# A nanobody against a Schaedlerella winged helix-turn-helix regulator

The surface covered by this binder runs across two helices of the target and the loop that joins them. It carries several acidic side chains, along with an arginine, a lysine and a few nonpolar groups, and a tyrosine from a more distant loop lies at its edge. The target is a winged helix-turn-helix transcriptional regulator from Schaedlerella, or possibly one domain of it, and the binder is a nanobody.

Target sequence: MVQAEEKGKPEGDITKTTTKTLVKILGLMRERPDITAEELAEEIGITKNGIRYHIKKLKSQGKIVRIDPSKYGQWKVFDE

Starting binder: QVQLQESGGGLVQAGGSLRLSCAASGTISYLRRMGWYRQAPGKERELVASITYAGNTKYADSVKGRFTISRDNAKNTVYLQMNSLKPEDTAVYYCAVLAQPPGRPREYEPYWGQGTQVTVSS

Predicted structure:
Amino acid sequence: MVQAEEKGKPEGDITKTTTKTLVKILGLMRERPDITAEELAEEIGITKNGIRYHIKKLKSQGKIVRIDPSKYGQWKVFDE
Amino acid sequence: QVQLQESGGGLVQAGGSLRLSCAASGTISYLRRMGWYRQAPGKERELVASITYAGNTKYADSVKGRFTISRDNAKNTVYLQMNSLKPEDTAVYYCAVLAQPPGRPREYEPYWGQGTQVTVSS
């Protein structure tokens, strides 16, 4: 159960903002599989460290993986 | 190559509104940033507003609260809604895009429109 920390905060505020950002990250990775953290940060308007935090979370949730068939690697986004 | 077609300029009374449009066409893989610059006679060209593919916006201080930039990614089109216009907004407005050509990852090239005149009368 991963939900305990999230229940301690007002619903609809931080969670809604984080969800919108995560949807944008996933959409950009689908559109541009070679997109970098720096490009994501500029596209969305948050810090590079903020992007790296969201990427780590998405990886731990099994929603993305980095495939490295080339010099820069590519993102694979899993539906659902 | 990328071609830009601006529209929506013209003459308007102070306090009025105009909506500029700029459609990009040609060989385009990705429009990373689209925006509007303006140049009044005897002045340097200045950024008015820009917007990224994901919707991150920037505005010149002189237009904040009055102008709104938006884009339609399906149409490769950027819009500038200009409200509460002032004589000081009189300028040629140029559409600009930062575009990635097909097959060239992380290569971005700037392209400029020919400009559209906006004139705000007292």

Residues are numbered sequentially along each chain, not by an antibody scheme. Every structure here is computed, and every verdict on binding comes from a predicted interface, not a measurement.

At the start, the binder's CDR1 loop faces target Arg32, Glu39, Glu42 and Glu43. CDR2 lies against target Leu28 and the stretch from Glu42 to Gly45, while CDR3 reaches target Arg32, Asp34, Glu39 and Tyr72. Each trial makes one or two replacements in the parent, meaning the best design up to that point, and is compared with it.

Trial 1. In which direction does R32T, in CDR1, push binding? Prediction: upward. The binder's Arg32 forms salt bridges with target Glu39 and Glu42, whereas Thr32 only grazes target Arg32 and Glu43. The lost bridges do not explain a gain. One inference is that a long, positive side chain costs more than it earns so near the target's own arginine. This variant becomes the parent.

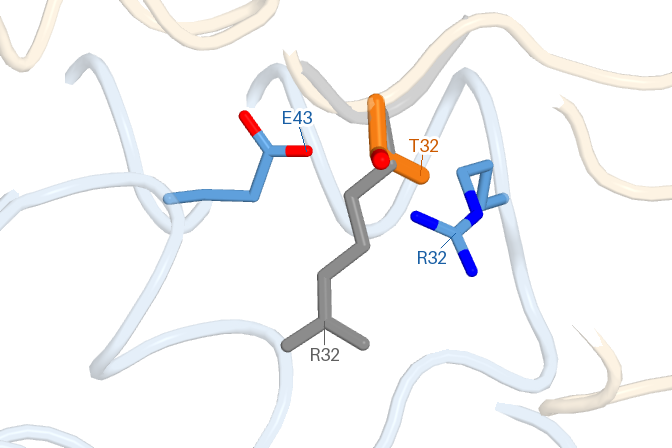
R32T near target Arg32 and Glu43, with the old binder laid onto the new pose; the old side chain is gray, the new one orange and target residues blue. Throughout, dashed lines are the polar contacts of just the one model drawn; only those that persist from model to model count as bonds in the text.

Trial 2. Should Y59L with Y108F be considered a gain-of-binding variant? Prediction: no, it loses binding. In the parent, CDR2's Tyr59 has no lasting contact with the target, while CDR3's Tyr108 hydrogen-bonds to target Arg32 and Glu39. Phenylalanine lacks the hydroxyl for those bonds, which is a plausible cause. However, the variant cannot be placed reliably on the target, and Y59L may contribute. The parent stays.

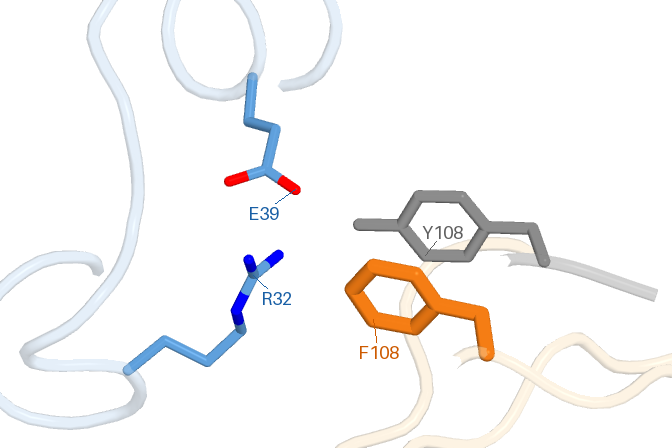
Y108F, shown with target Arg32 and Glu39.

Trial 3. What happens to affinity when T52N and G55R are introduced into CDR2? Prediction: affinity falls sharply. The parent's Thr52 rests against target Glu43 and hydrogen-bonds to its backbone, and the binder's Gly55 just brushes the same residue. The variant yields no dependable structure of the complex. Both replacements add bulk where the loop lies close to the target, so either could spoil the fit. Neither is kept.

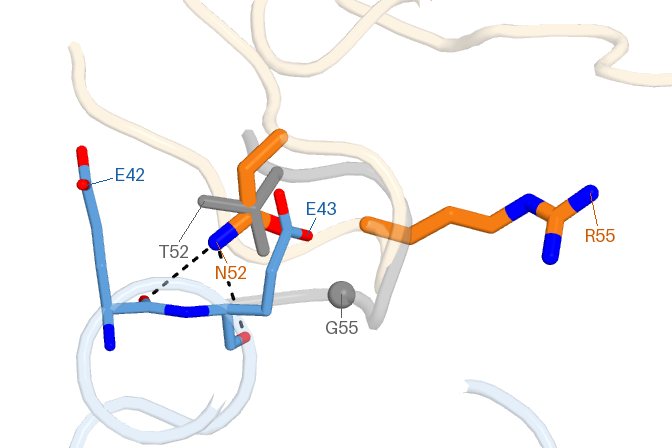
T52N and G55R, shown with target Glu42 and Glu43.

Trial 4. Do E107S and P110K, both in CDR3, undermine what the parent already does well? Prediction: no, they build on it. Neither position touches the target consistently, before or after, so direct contacts offer no explanation. Removing an acid and adding a lysine may suit this acidic surface, and losing the proline may change how the loop sits. Their shares cannot be separated, and both pass into the new parent.

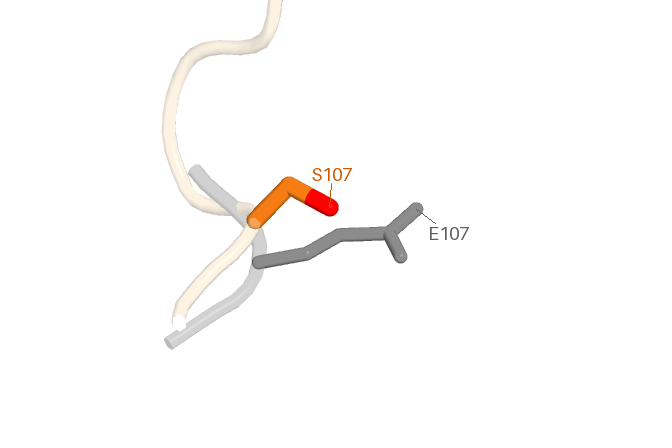
E107S, with no target residue near enough to be drawn.

Trial 5. If the binder carried T32R in CDR1 and S107L in CDR3, would its binding get stronger? Prediction: no, it would weaken greatly. In place of threonine's light touch, the restored arginine lies against target Glu39 and forms salt bridges with Glu39 and Glu42. Leu107, like the serine before it, stays clear of the target. Elsewhere, the binder's Pro105 loses its packing against target Tyr72, suggesting that CDR3 is disturbed. The pair is dropped.

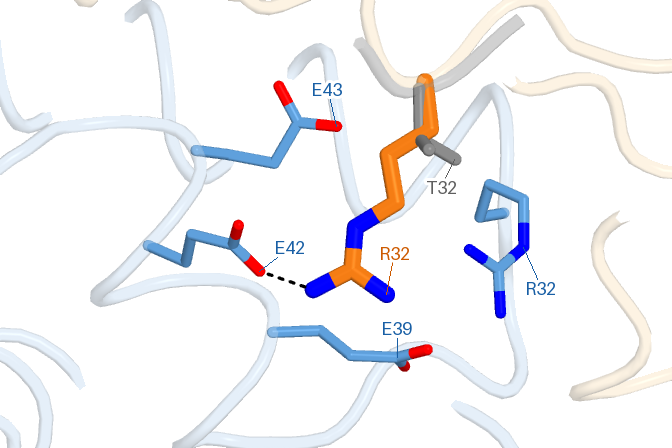
T32R, shown with target Arg32, Glu39, Glu42 and Glu43.

Trial 6. In which direction do T32H in CDR1 and T52F in CDR2 push binding? Prediction: steeply downward. Two small threonines give way to rings, one at the edge of the contact with target Arg32 and one pressed against target Glu43. Phenylalanine also cannot make Thr52's side-chain hydrogen bond. Crowding is a reasonable guess, but the variant's placement is too uncertain to show which ring is responsible. The parent stands.

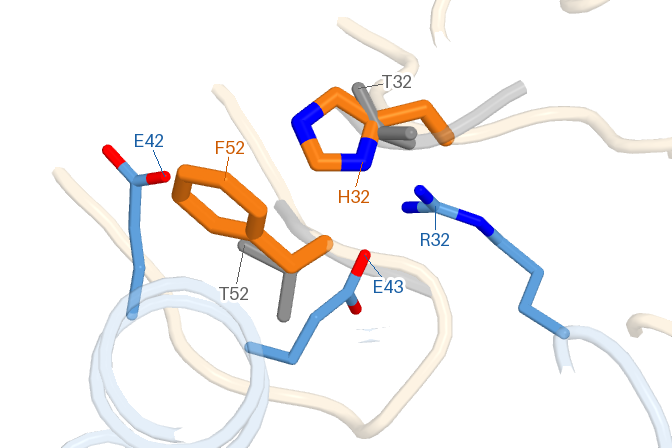
T52F and T32H, shown with target Arg32, Glu42 and Glu43.

Trial 7. Should T32R alone be considered a gain-of-binding variant? Prediction: no, it loses a great deal of binding. The CDR1 arginine again bridges to target Glu39 and Glu42, but it also comes close to the like charge of target Arg32, and the binder's Pro105 again leaves target Tyr72. T32R therefore needs no help from S107L to cause a large drop. Repulsion and a displaced CDR3 apparently outweigh the salt bridges, and Thr32 is retained.

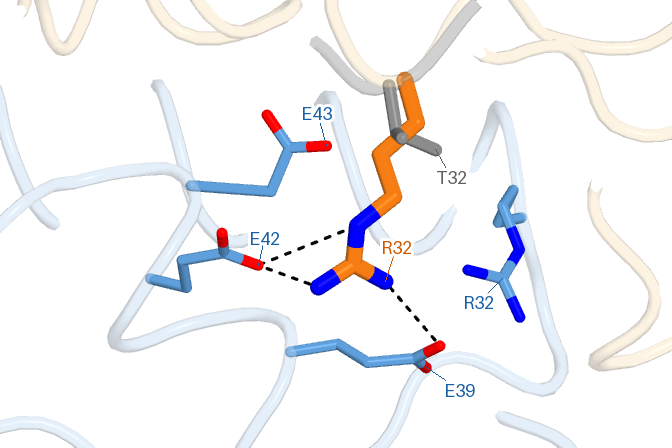
T32R on its own, shown with target Arg32, Glu39, Glu42 and Glu43.

Trial 8. What happens to affinity when N56D and P102E are introduced? Prediction: affinity falls a long way. CDR2's Asn56 hydrogen-bonds to the backbone of target Glu42 and nestles against Ile44 and Gly45, while CDR3's Pro102 skims target Asp34. No trustworthy arrangement emerges for the variant. Both replacements put negative charge beside target acids, and aspartate lacks asparagine's amide hydrogen-bond donor, so either could account for the loss. Both are discarded.

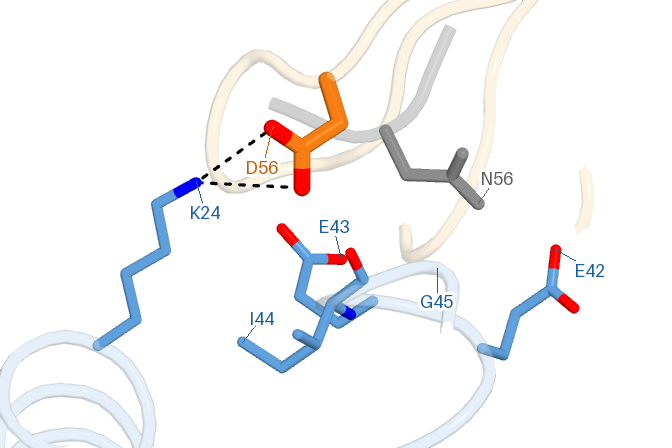
N56D, shown with target Lys24, Glu42, Glu43, Ile44 and Gly45.

Trial 9. Does Y53L, in CDR2, undermine what the parent already does well? Prediction: yes, severely. The binder's Tyr53 packs against target Leu28 and uses its own backbone to hydrogen-bond to target Glu43. Leu53 keeps the backbone bond but loses the packing. Being hydrophobic is evidently not enough here, and the reach and flat face of the tyrosine ring seem to matter. Tyr53 stays.

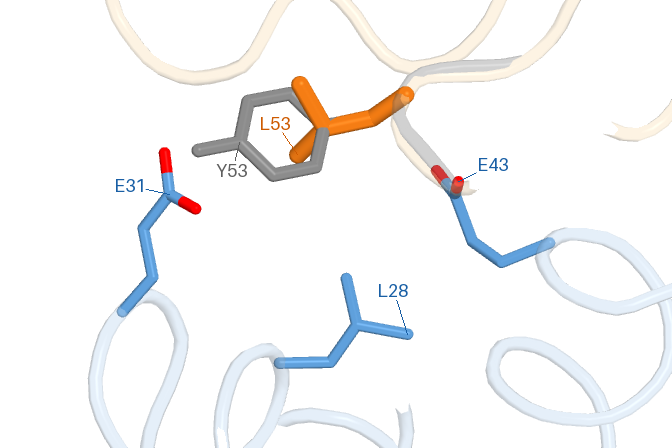
Y53L, shown with target Leu28, Glu31 and Glu43.

Trial 10. If the binder carried Y53H in CDR2 and R104P in CDR3, would its binding get stronger? Prediction: no, it would weaken. His53 keeps the backbone bond to target Glu43, but its smaller ring no longer packs against Leu28. Pro104 loses the backbone hydrogen bond that Arg104 makes to target Asp34. The binder's Pro105 also leaves target Tyr72, while its Arg106 gains a salt bridge to target Asp34 and contact with Glu39 but approaches the target's Arg32. Either replacement may be at fault, and the parent is unchanged.

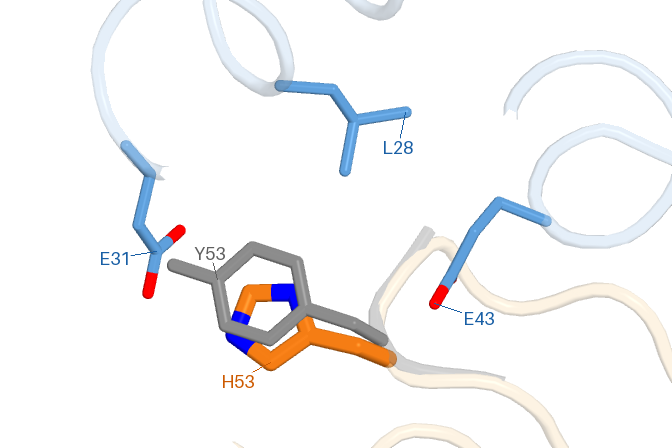
Y53H, shown with target Leu28, Glu31 and Glu43.

Trial 11. In which direction do Y30S in CDR1 and Y108L in CDR3 push binding? Prediction: downward. The parent's Tyr30 lies against target Glu31 and Arg32 and hydrogen-bonds to the Glu31 backbone, and Ser30 keeps only the Arg32 contact. Leu108 cannot make Tyr108's hydrogen bond to target Glu39. The binder also loses the bond from Gln100 to target Arg32 and the packing of Pro105 against target Tyr72. New contacts from its Thr32 and Arg106 seem not to compensate, and both tyrosines remain.

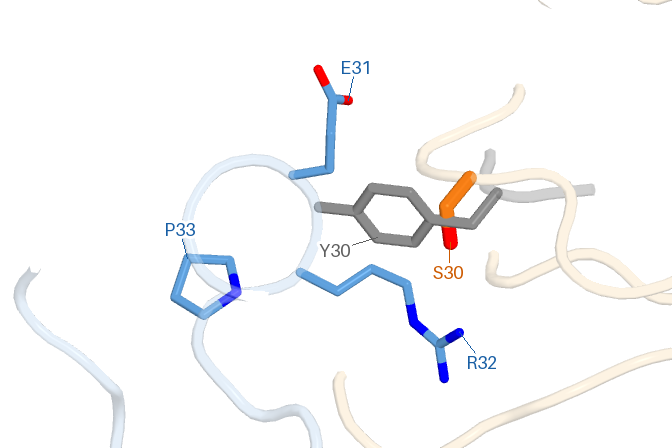
Y30S, shown with target Glu31, Arg32 and Pro33.

Trial 12. Should Y53H with G103S be considered a gain-of-binding variant? Prediction: no, it loses binding. In CDR2, His53 again holds target Glu43 through the backbone while missing Leu28. In CDR3, Ser103 loses the backbone hydrogen bond that Gly103 makes to target Asp34, although the binder's Arg106 picks up contacts with target Asp34 and Thr36. The missing Leu28 contact recurs in every variant at position 53, but G103S may add to this loss. The parent is kept.

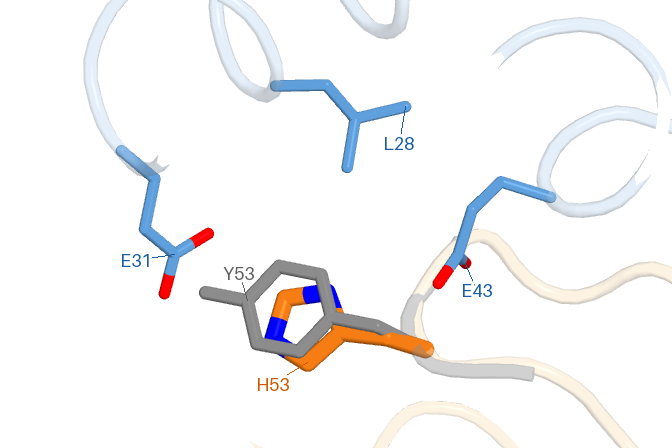
Y53H from the pairing with G103S, shown with target Leu28, Glu31 and Glu43.

Trial 13. What happens to affinity when T52K is introduced into CDR2? Prediction: affinity falls sharply. Lysine might seem a natural partner for target Glu43, yet the variant settles into no convincing complex. Thr52 fits closely against that residue and bonds to its backbone, and a long side chain probably has no room to do the same, whatever its charge. The replacement is set aside.

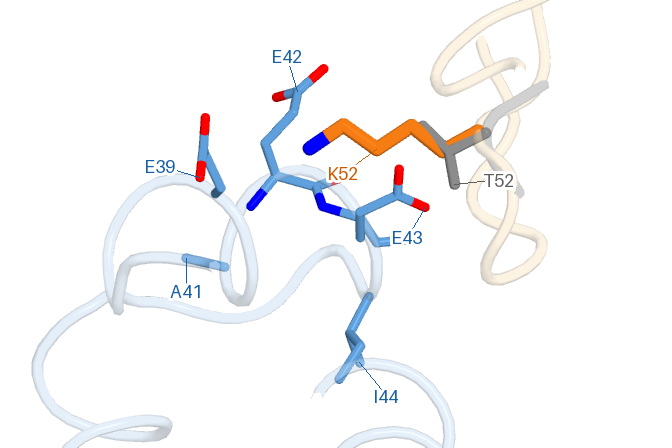
T52K, with the variant laid onto the parent's pose, near target Glu39, Glu42, Glu43 and Ile44.

Trial 14. Do Q100R and R106K, both in CDR3, undermine what the parent already does well? Prediction: no, they build on it. Gln100 hydrogen-bonds to target Arg32 and Glu39, whereas Arg100 forms salt bridges with Asp34 and Glu39. Lys106 gives up the arginine's salt bridge to target Glu38 and backbone bond to Glu39, and lies against Tyr72 instead. The binder's Tyr30 gains a hydrogen bond to target Asp34, and its Leu31 and Tyr53 gain contacts with target Arg32. A positive charge between two acids is an appealing explanation, but neither replacement is tested alone. Both enter the new parent.

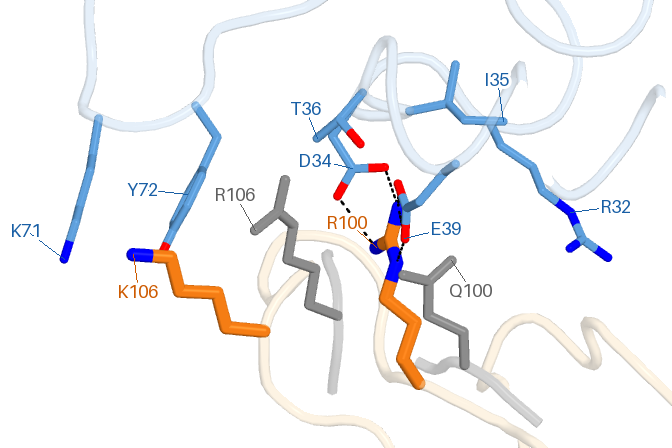
Q100R and R106K, shown with target Arg32, Asp34, Thr36, Glu39 and Tyr72.

Trial 15. If the binder carried P102R and P105M in CDR3, would its binding get stronger? Prediction: no, it would weaken. Arg102, like the proline, only skims target Asp34 and forms no salt bridge. Pro105 packs against target Thr36 and Tyr72, while Met105 keeps only Tyr72. The binder's Tyr30 gains some packing against target Asp34, but the lost contact, or a looser loop without its two prolines, may count for more. The parent stays.

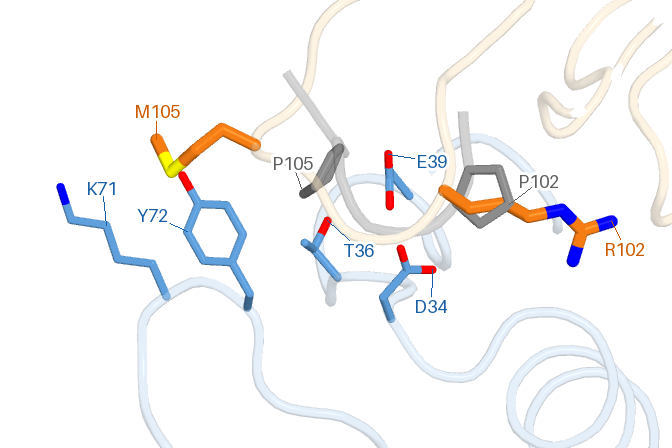
P105M and P102R, shown with target Asp34, Thr36, Glu39 and Tyr72.

Trial 16. In which direction does R104Q, in CDR3, push binding? Prediction: nowhere; it stays about level. In this parent, Arg104 makes only glancing contact with target Asp34, and glutamine does the same. The positive charge appears to contribute little from this position. With no clear gain, Arg104 is retained.

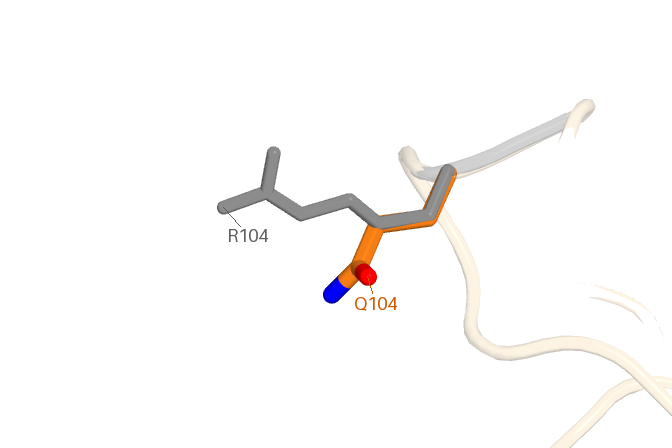
R104Q, with no target residue close enough to appear.

Trial 17. Should L31E in CDR1 with A54W in CDR2 be considered a gain-of-binding variant? Prediction: no, it loses binding heavily. The backbone of the binder's Leu31 hydrogen-bonds to target Arg32. Its Ala54 tucks against target Leu28 and Glu43 and makes backbone bonds to Lys24 and Glu43. The variant has no reliable placement. Tryptophan probably overfills the alanine's niche, though another acid near this surface could also hurt. Neither replacement is carried forward.

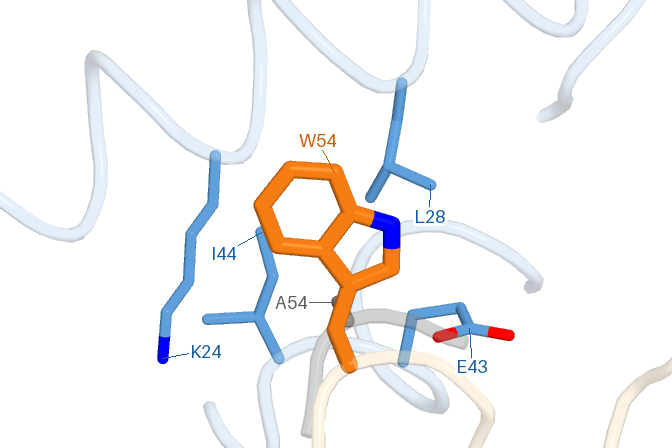
A54W, shown with target Lys24, Leu28, Glu43 and Ile44.

Trial 18. What happens to affinity when T52N alone is introduced into CDR2? Prediction: affinity falls steeply. Asn52 still lies against target Glu43 and bonds to the backbones of Glu42 and Glu43, but it lacks Thr52's bond to the Glu43 side chain. Around it, the binder's Ala54 loses its bond to target Lys24, and its Asn56 loses target Ile44 and moves its backbone-directed bond from Glu42 to Glu43. The binder's Tyr53 gains contacts with target Glu31. Even a modest enlargement seems to shift the whole loop, so Thr52 stays.

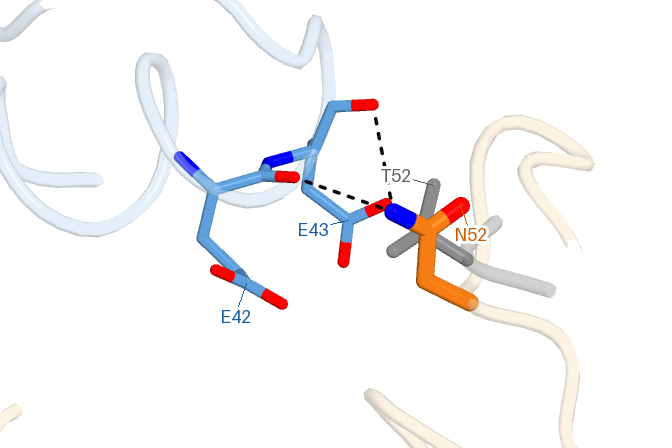
T52N, shown with target Glu42 and Glu43.

Trial 19. Do Y30G and R33K, both in CDR1, undermine what the parent already does well? Prediction: yes, they undermine it. Gly30 exchanges the tyrosine's packing against target Arg32 and hydrogen bond to Asp34 for a backbone bond to Arg32. Lys33 preserves Arg33's salt bridge to target Glu42. The binder's Leu31 trades its backbone bond for packing against target Arg32, Ile35 and Glu39, and its Ala54 loses target Lys24. The missing ring is the likelier cause, though the pair cannot be separated. The parent is kept.

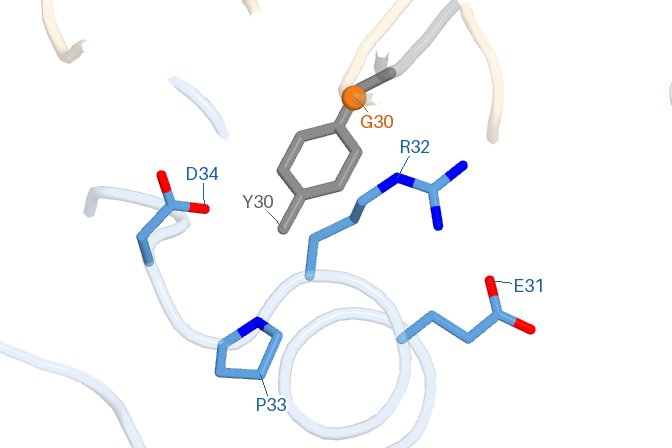
Y30G, shown with target Glu31, Arg32, Pro33 and Asp34.

The best design overall is the one from trial 14, carrying R32T, Q100R, R106K, E107S and P110K. It is predicted to bind far better than the starting design, and its interface is modelled with confidence.

Final binder: QVQLQESGGGLVQAGGSLRLSCAASGTISYLTRMGWYRQAPGKERELVASITYAGNTKYADSVKGRFTISRDNAKNTVYLQMNSLKPEDTAVYYCAVLARPPGRPKSYEKYWGQGTQVTVSS

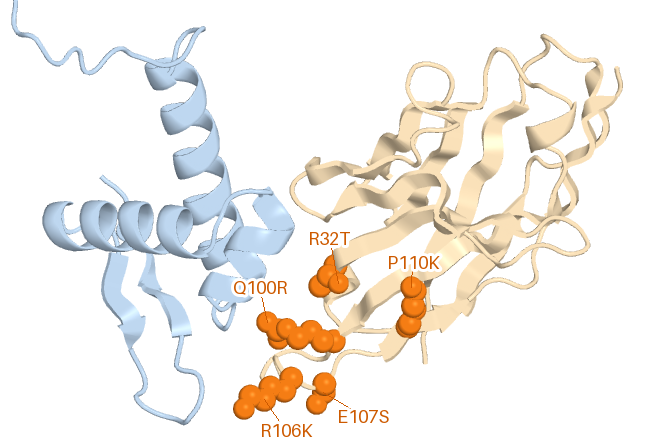
The whole final complex, with the target pale blue, the binder pale orange and the side chains that differ from the start as orange spheres.

What does this target want from a binder? The predictions favor a close-fitting CDR2 over target Leu28 and the helix end around Glu43. That means a small hydroxyl side chain at binder position 52 and a tyrosine ring at 53, each supported by single replacements. Ala54 and Asn56 complete the fit, although the evidence for them comes from paired replacements.

In the other loops, the predictions favor a small, neutral residue at binder position 32 and tyrosines at 30 and 108, facing target Arg32 and Asp34 and target Glu39 respectively. Positive charge looks best placed where it meets a particular target acid, as binder Arg100 meets Asp34 and Glu39 and binder Arg33 meets Glu42. The binder's Gly103 holds target Asp34 through its backbone, and its Pro105 and Lys106 cover target Tyr72. Ser107 and Lys110 are favored as a pair without steady contacts, while position 104 tolerates glutamine.

The predictions argue against added bulk in the tight CDR2 loop, loss of the contacting tyrosines and new acids facing this surface. They also argue against arginine at binder position 32, where salt bridges come with a like charge nearby and a lower predicted affinity.